# Side-chain changes in an antibody Fv designed against a bacterial FHA domain-containing protein

The target was an FHA domain-containing protein from a Verrucomicrobiales bacterium, with the sequence: MFFLCIYKGKERMIEVERRQIIIGRPSSSLGHPDLNLQPDKNVSRRHARIFLKDGCYWIEDLGSRLGVLVNGLRVKDPRRVTFGDRILIGRTEVRMVSTELQK

The starting binder was an antibody Fv: VH: QVQLVQSGAEVKKPGSSVKVSCRASGGTFSDYAYSWVRQAPGQGLEWMGGIDLEYGTIHYAQKFQGRVTITADASTSTAYMELSSLRSEDTAVYYCARGGAEYYTRNRKAASSLSYWGQGTLVTVSS VL: AIRMTQSPSSVSASVGDRVTITCRASQSIKIFVAWYQQKPGKAPKLLIYSALLLESGVPSRFSGSGSGTDFTLTISSLQPEDFATYYCQQAFSYPITFGPGTKVDIK

Backbone model:
């Protein structure tokens, strides 16, 4: 899976090969997240999780300081996300990118 | 408003060298990679090499290894390409281009697309 | 180095036609393909990056698809300003390489 990450106008396309994806910043005690959003210091070390459940992708806030927004709406409980949804984590915009045709 | 402005056209003799400049504006110069791409008359695009200022790496196409030198000057926001031992088949338009979105695989940084291009510099090599 | 091929080498088409250009890589390059439009005497212009993402300011009639080794650029309804040469480029590894180009001419 690929993630388009936009921070201060700079675009990064990042490949992640996991069923559950921890999004955050690295730390000495917790190691590296699956999706590393350094250099964004507004991102918690373990900020959010994207996971596959019942054939759909879901996003969950892991107790982050700034929360998670999906298309401008705060995530309080795990909710569905799909390709092209605008996920805000810290000051970084994140989108899942599909390499296959979607319905 | 990213702009890449190249030095003017040049006419050179075989065996000489040419140095083309590429002045970047509209961003932080040292955050990007810059490539040199040439196009001979009626031909396709040929990548010569590039410099990644963020990571401090330089890559050359094997065909030009030993003849091309790519440098940059952060104080003037200018990239340079020098091609030595010129031949008539080096007659081409020489483009500079700035890298676009950065690509990361799980093992390393990949190359990039080329988002912004200079206007091109015609270099003619004739006796 | 990763070789890129394009098909067809040229196509004659009319305004309003759907045009499809294909690009093949000599090995998997995942989604790391870009497409460029070039008109005579002009620098190339980026249209598509990451196989499918539209560069800012590019008309929505342009689209890209594919992954691995086979990639497609589609112009859904050809316009007069679309007669040009189109190049694919792999961004998977250095050295960067381009396809040989596809010329789209008026019929």
């Amino acid at each position: 899976m690929f993630f388009l990450c936009i921070y201060k106008g700079k675009e990064r396309m990042i490949e992640v090969e996991r069923r559950q994806i921890i999004i955050g910043r690295p730390s000495s005690s917790l190691g590296h997240p699956d999706l590393n959003l350094q250099p964004d210091k507004n991102v918690s070390r373990r900020h959010a999780r994207i996971f596959l459940k019942d054939g759909c992708y879901w996003i969950e806030d892991l107790g982050s300081r700034l929360g998670v927004l999906v298309n401008g709406l705060r995530v309080k409980d795990p909710r569905r996300v799909t390709f092209g949804d605008r996920i805000l984590i810290g000051r970084t915009e994140v989108r899942m990118v599909s390499t296959e045709l979607q319905k | 408003q990213v702009q890449l402005v190249q030095s003017g056209a040049e006419v050179k003799k075989p065996g000489s060298s040419v140095k083309v400049s590429c002045r970047a504006s509209g961003g932080t110069f040292s955050d990007y990679a810059y490539s040199w791409v040439r196009q001979a008359p009626g031909q396709g695009l040929e990548w010569m090499g590039g410099i990644d200022l963020e990571y401090g790496t330089i890559h050359y196409a094997q065909k030009f290894q030993g003849r091309v030198t790519i440098t940059a000057d952060a104080s003037t926001s200018t990239a340079y390409m020098e091609l030595s031992s010129l031949r008539s088949e080096d007659t081409a338009v020489y483009y500079c281009a700035r890298g676009g979105a950065e690509y990361y695989t799980r093992n390393r940084k990949a190359a990039s697309s080329l988002s912004y291009w200079g206007q091109g510099t015609l270099v003619t090599v004739s006796s | 180095a990763i070789r890129m091929t394009q098909s067809p080498s040229s196509v004659s088409a009319s305004v309003g036609d759907r045009v499809t250009i294909t690009c093949r890589a000599s090995q998997s390059i995942k989604i790391f393909v870009a497409w460029y439009q070039q008109k005579p005497g002009k620098a190339p212009k980026l249209l598509i990056y990451s196989a499918l993402l539209l560069e800012s300011g590019v008309p929505s009639r342009f689209s890209g698809s594919g992954s691995g080794t086979d990639f497609t650029l589609t112009i859904s309804s050809l316009q007069p300003e679309d007669f040009a040469t189109y190049y694919c480029q792999q961004a998977f590894s250095y050295p960067i390489t381009f396809g040989p180009g596809t010329k789209v001419d008026i019929k």

The site centred on a target strand running from K10 to E15, together with F2, L4, E17 and the region around V97. Binder residues are prefixed HC (heavy chain) or LC (light chain) and numbered sequentially along each chain; unprefixed residues belong to the target. At the start, CDR-H3 paired with the strand through backbone hydrogen bonds, HC E54 formed salt bridges with K10 and R12, and CDR-L1 rested against F2. All effects on binding, like the structures themselves, were computed rather than measured in a laboratory.

(1) The HC R106K candidate showed essentially unchanged predicted binding and was not kept. The CDR-H3 arginine had formed a salt bridge with E17, whereas lysine found no lasting contact, which suggested that the bridge contributed little.

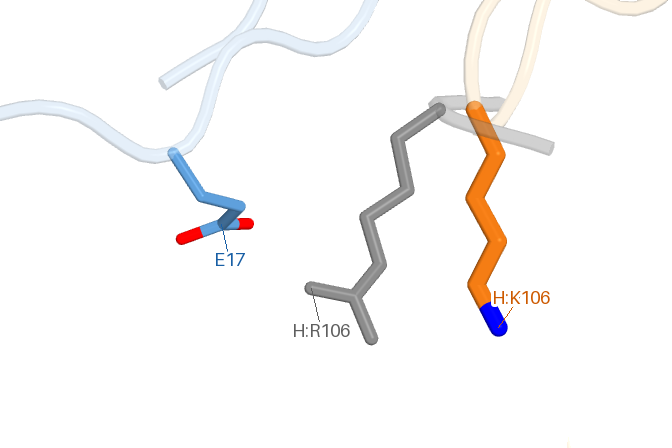
HC R106K beside target E17, with the old side chain in gray, the new one in orange and the target in blue. The close-ups each come from a single predicted structure, whose polar contacts are dashed; the description keeps to bonds found in a majority of the models.

(2) HC Y103R greatly weakened predicted binding. The CDR-H3 tyrosine had lain against M13, and with arginine the complex could not be modelled reliably. A charged group was probably a poor partner for the nonpolar methionine.

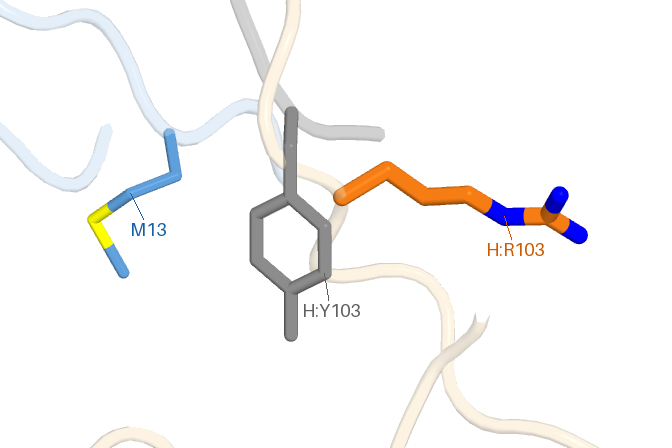
HC Y103R with target M13.

(3) For LC F32P, the computed verdict was neutral, and the change was set aside. The CDR-L1 phenylalanine had rested on F2, while proline made no persistent contact, so this aromatic pairing appeared dispensable.

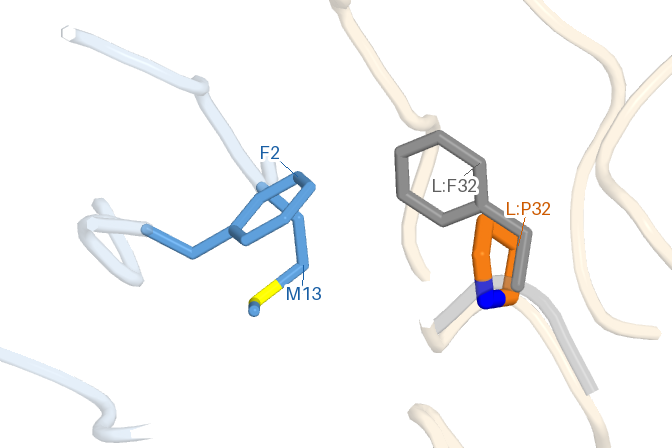
LC F32P with target F2 and M13.

(4) HC Y104G left the modelled hold on the target looser than that of the running best. Glycine preserved the CDR-H3 backbone hydrogen bonds to M13 and E15 but gave up the ring's packing against R12 and I14. HC Y103 also lost M13, and HC R106 its bridge to E17. Backbone pairing alone seemed insufficient here.

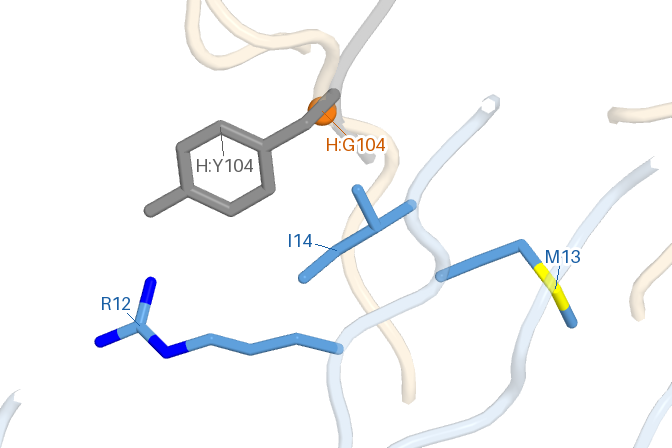
HC Y104G with target R12, M13 and I14.

(5) When introduced into CDR-L2, LC E55K greatly improved predicted binding and was carried forward. Neither residue steadily touched the target, but HC A101 now met E11, and HC R106 gained packing and a backbone hydrogen bond with E15. The charge reversal may have acted indirectly, by settling CDR-H3 or easing repulsion from the target's glutamates.

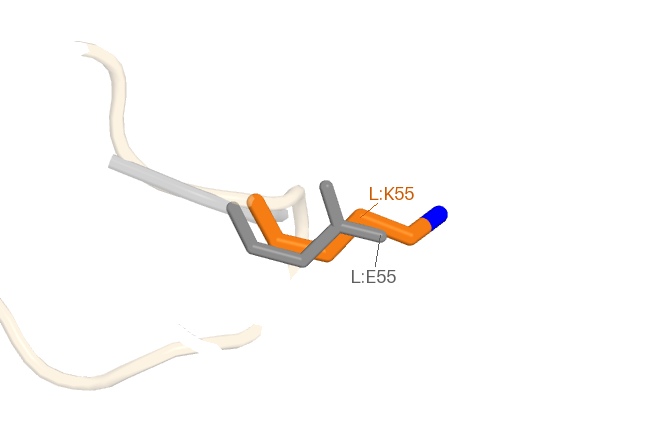
LC E55K, with no target residue near enough to draw.

(6) As for HC A101V, the binder was predicted to bind better, and this candidate became the running best. Alanine in CDR-H3 had reached only E11, whereas valine lay across E11, R12 and M13. The fuller packing apparently outweighed the loss of contact between HC E102 and K10, salt bridge included, and between LC I31 and T99.

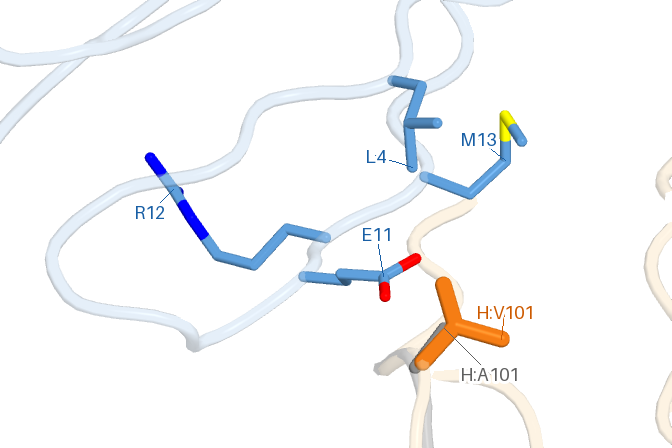
HC A101V with target L4, E11, R12 and M13.

(7) The HC R108K candidate showed poorer predicted binding. Neither side chain at this CDR-H3 position engaged the target consistently. Elsewhere, HC V101 lost R12, HC R106 lost its hydrogen bond to E15 and its packing against E17, and LC K30 gained a salt bridge to E17. The arginine may have supported the loop's shape.

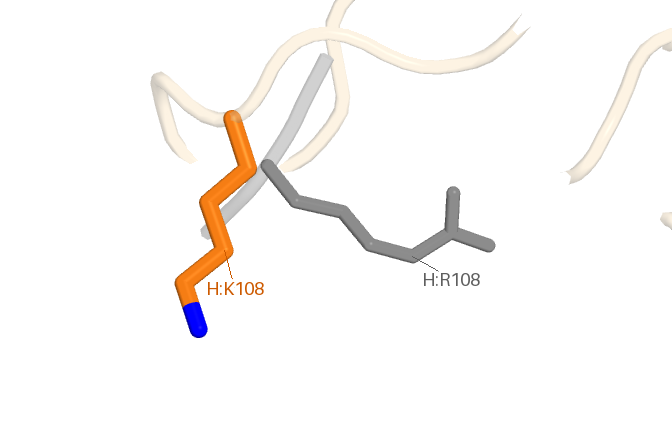
HC R108K, with no target residue within drawing range.

(8) HC T105I weakened predicted binding. Threonine and isoleucine alike only grazed E15 from CDR-H3. HC R106 lost its backbone hydrogen bond to E15 and LC K30 gained a salt bridge to E17, but these shifts did not clearly explain the result.

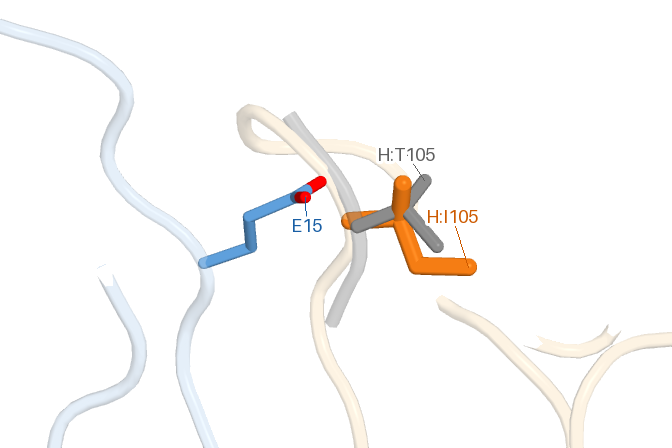
HC T105I with target E15.

(9) For HC A33S, the computed verdict was beneficial, and the change joined the running best. Neither residue had a stable target contact, but neighbouring HC Y32 now leaned on K10, and LC I31 regained T99. The small polar serine perhaps adjusted how CDR-H1 sat.

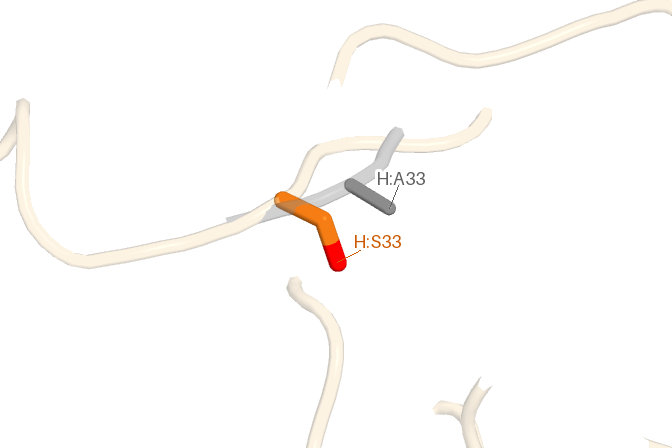
HC A33S, with no target residue close enough to show.

(10) HC E102P left the modelled hold much looser than that of the running best. The glutamate's backbone had hydrogen-bonded to E11 and M13. Proline, which lacks an amide hydrogen, touched R12 but lost the bond to E11, probably disturbing the pairing of CDR-H3 with the strand. HC Y32 also parted from K10, and HC R106 from E15.

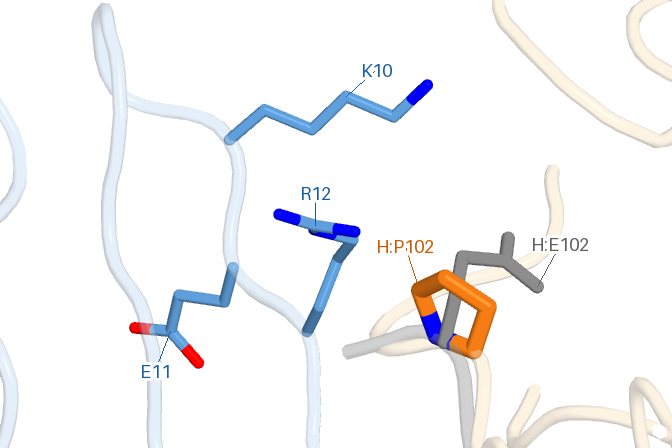
HC E102P with target K10, E11 and R12.

(11) When introduced into the binder, HC E102W severely impaired predicted binding. Tryptophan retained the backbone bonds and added packing against K10 and R12, while LC K30 reached E17 and LC I31 reached M13. HC R106, however, lost E15 and its packing against E17. Like proline, tryptophan removed a negative charge near the basic K10 and R12, which may have mattered even without a steady salt bridge.

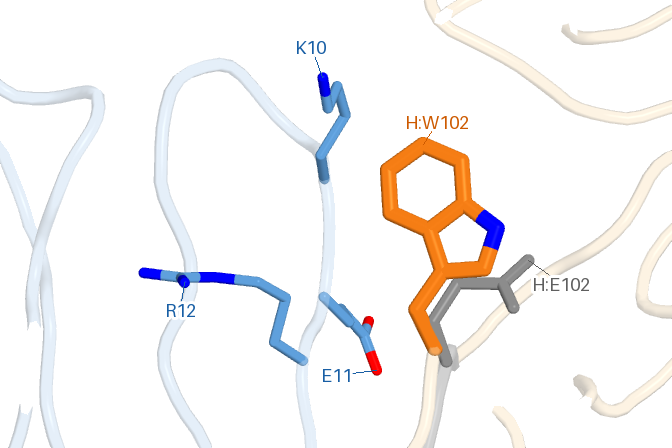
HC E102W with target K10, E11 and R12.

(12) As for HC Y104L, the binder ended up with far worse predicted binding. Leucine kept the backbone bonds and the contact with I14 but, like glycine, missed R12, suggesting that the ring's fit against that arginine mattered. HC E102 gained salt bridges to K10 and R12, while HC Y32 lost K10 and HC R106 lost E15. The contacts did not explain why the penalty exceeded glycine's.

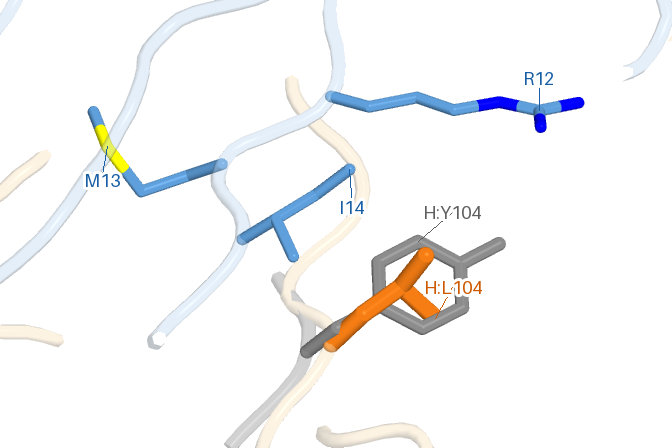
HC Y104L with target R12, M13 and I14.

(13) The LC L52I candidate showed about the same predicted binding and was not adopted. Leucine in CDR-L2 had only brushed V97 and S98, and isoleucine settled against Q102 instead, apparently an even exchange at the rim of the site.

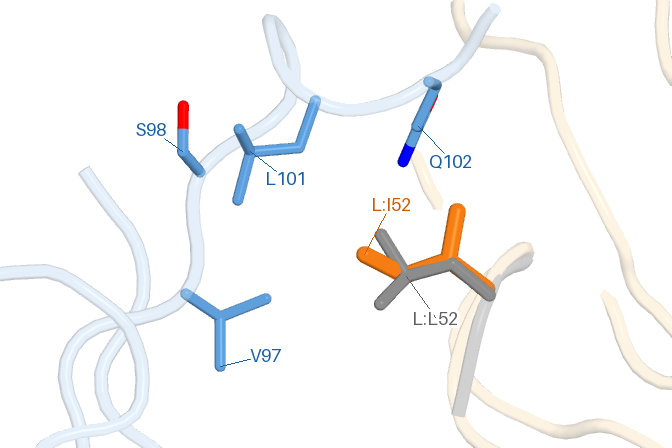
LC L52I with target V97, S98, L101 and Q102.

(14) HC R106P had no appreciable effect on predicted binding, and arginine stayed. Proline still lay against E15 and E17, without the backbone hydrogen bond or the salt bridge. The loss of that hydrogen bond in poorer candidates was therefore more likely a symptom than a cause.

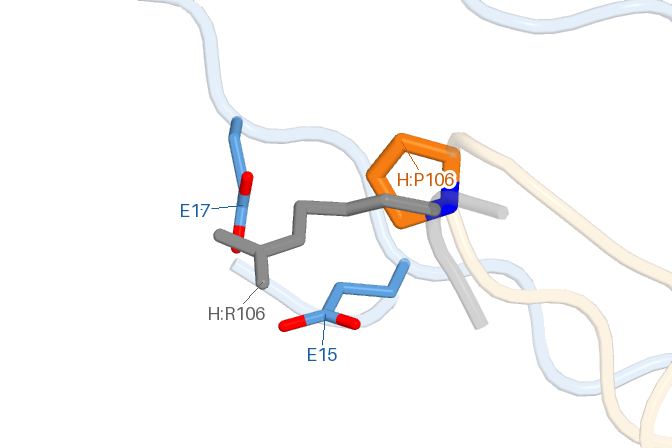
HC R106P with target E15 and E17.

(15) For HC V101N, the computed verdict was strongly detrimental. Valine had fitted against E11, R12 and M13, whereas asparagine only skimmed these residues and L4, and HC R106 lost its packing too. New polar links from HC E102 to K10, HC Y104 to R12 and HC T105 to E15 did not compensate. The position appeared to favor compact, nonpolar bulk.

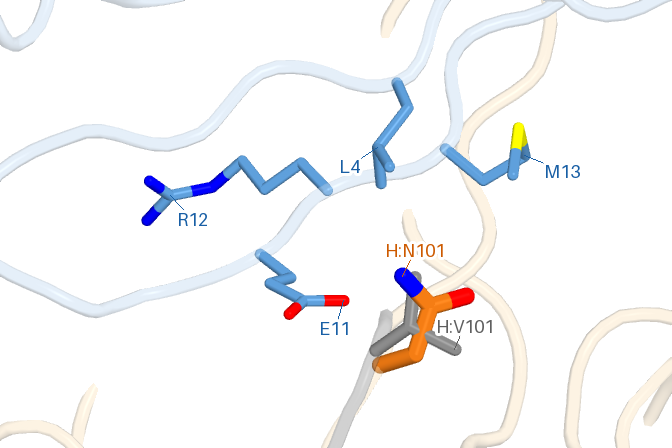
HC V101N with target L4, E11, R12 and M13.

(16) HC Y103I left the predicted hold far looser than that of the running best. Isoleucine scarcely reached M13, on which tyrosine had rested. HC Y32 lost K10 and HC R106 lost E15, although HC E102 gained a salt bridge to K10. Hydrophobic character alone seemed unable to replace a broad aromatic face.

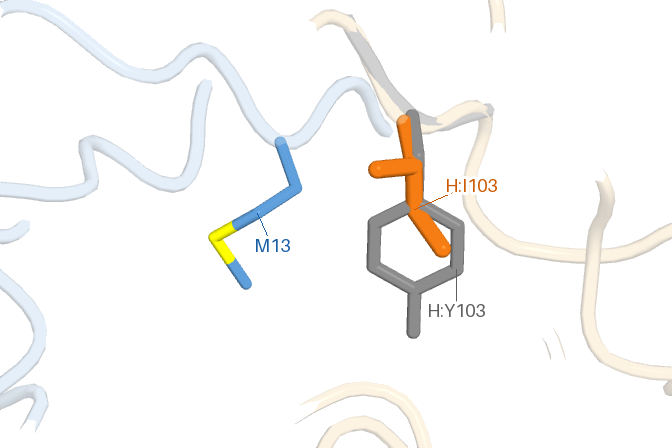
HC Y103I with target M13.

(17) When introduced at the same position, HC Y103D sharply impaired predicted binding. The short, charged aspartate made only glancing contact with M13, and the surrounding contacts shifted as they had with isoleucine. Every replacement tried here was consistent with a preference for an aromatic ring against the methionine.

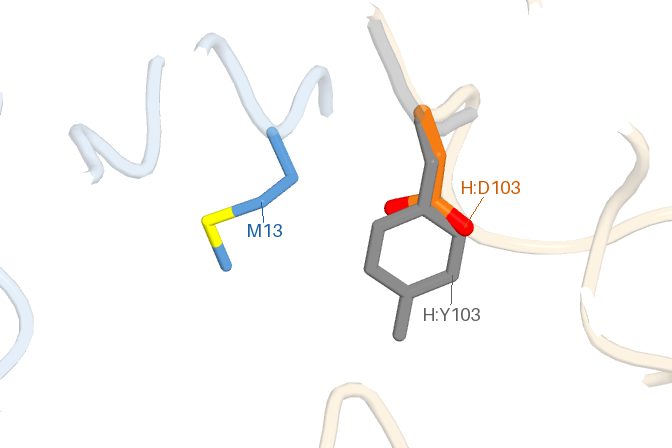
HC Y103D with target M13.

The best design overall combined LC E55K, HC A101V and HC A33S. It was predicted to bind far better than the start, through a confidently modelled interface. Its sequence was: VH: QVQLVQSGAEVKKPGSSVKVSCRASGGTFSDYSYSWVRQAPGQGLEWMGGIDLEYGTIHYAQKFQGRVTITADASTSTAYMELSSLRSEDTAVYYCARGGVEYYTRNRKAASSLSYWGQGTLVTVSS VL: AIRMTQSPSSVSASVGDRVTITCRASQSIKIFVAWYQQKPGKAPKLLIYSALLLKSGVPSRFSGSGSGTDFTLTISSLQPEDFATYYCQQAFSYPITFGPGTKVDIK

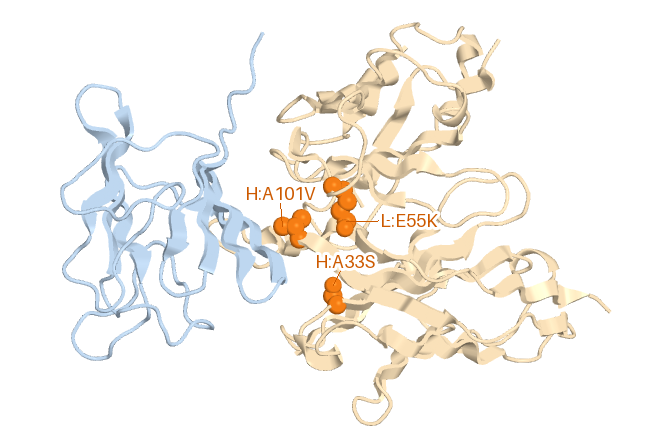
The final complex, with the target in pale blue, the binder in pale orange and the side chains that differ from the start as orange spheres.

Taken together, the predictions favored a binder whose CDR-H3 paired with the target strand, through backbone hydrogen bonds from HC E102 and HC Y104 to E11, M13 and E15. Along that stretch they favored a compact, branched hydrophobic residue at HC 101, glutamate at HC 102 near K10 and R12, tyrosine at HC 103 against M13, and tyrosine at HC 104 across R12 and I14. Away from direct contact, they preferred lysine at LC 55, serine at HC 33 and arginine at HC 108. HC 106, LC 32 and LC 52 tolerated the changes tried.

The predictions argued against a polar residue such as asparagine at HC 101, proline or tryptophan at HC 102, isoleucine at HC 105, and loss of the ring at HC 103 or HC 104. Extra salt bridges elsewhere did not make up for a poorer modelled fit along the central strand.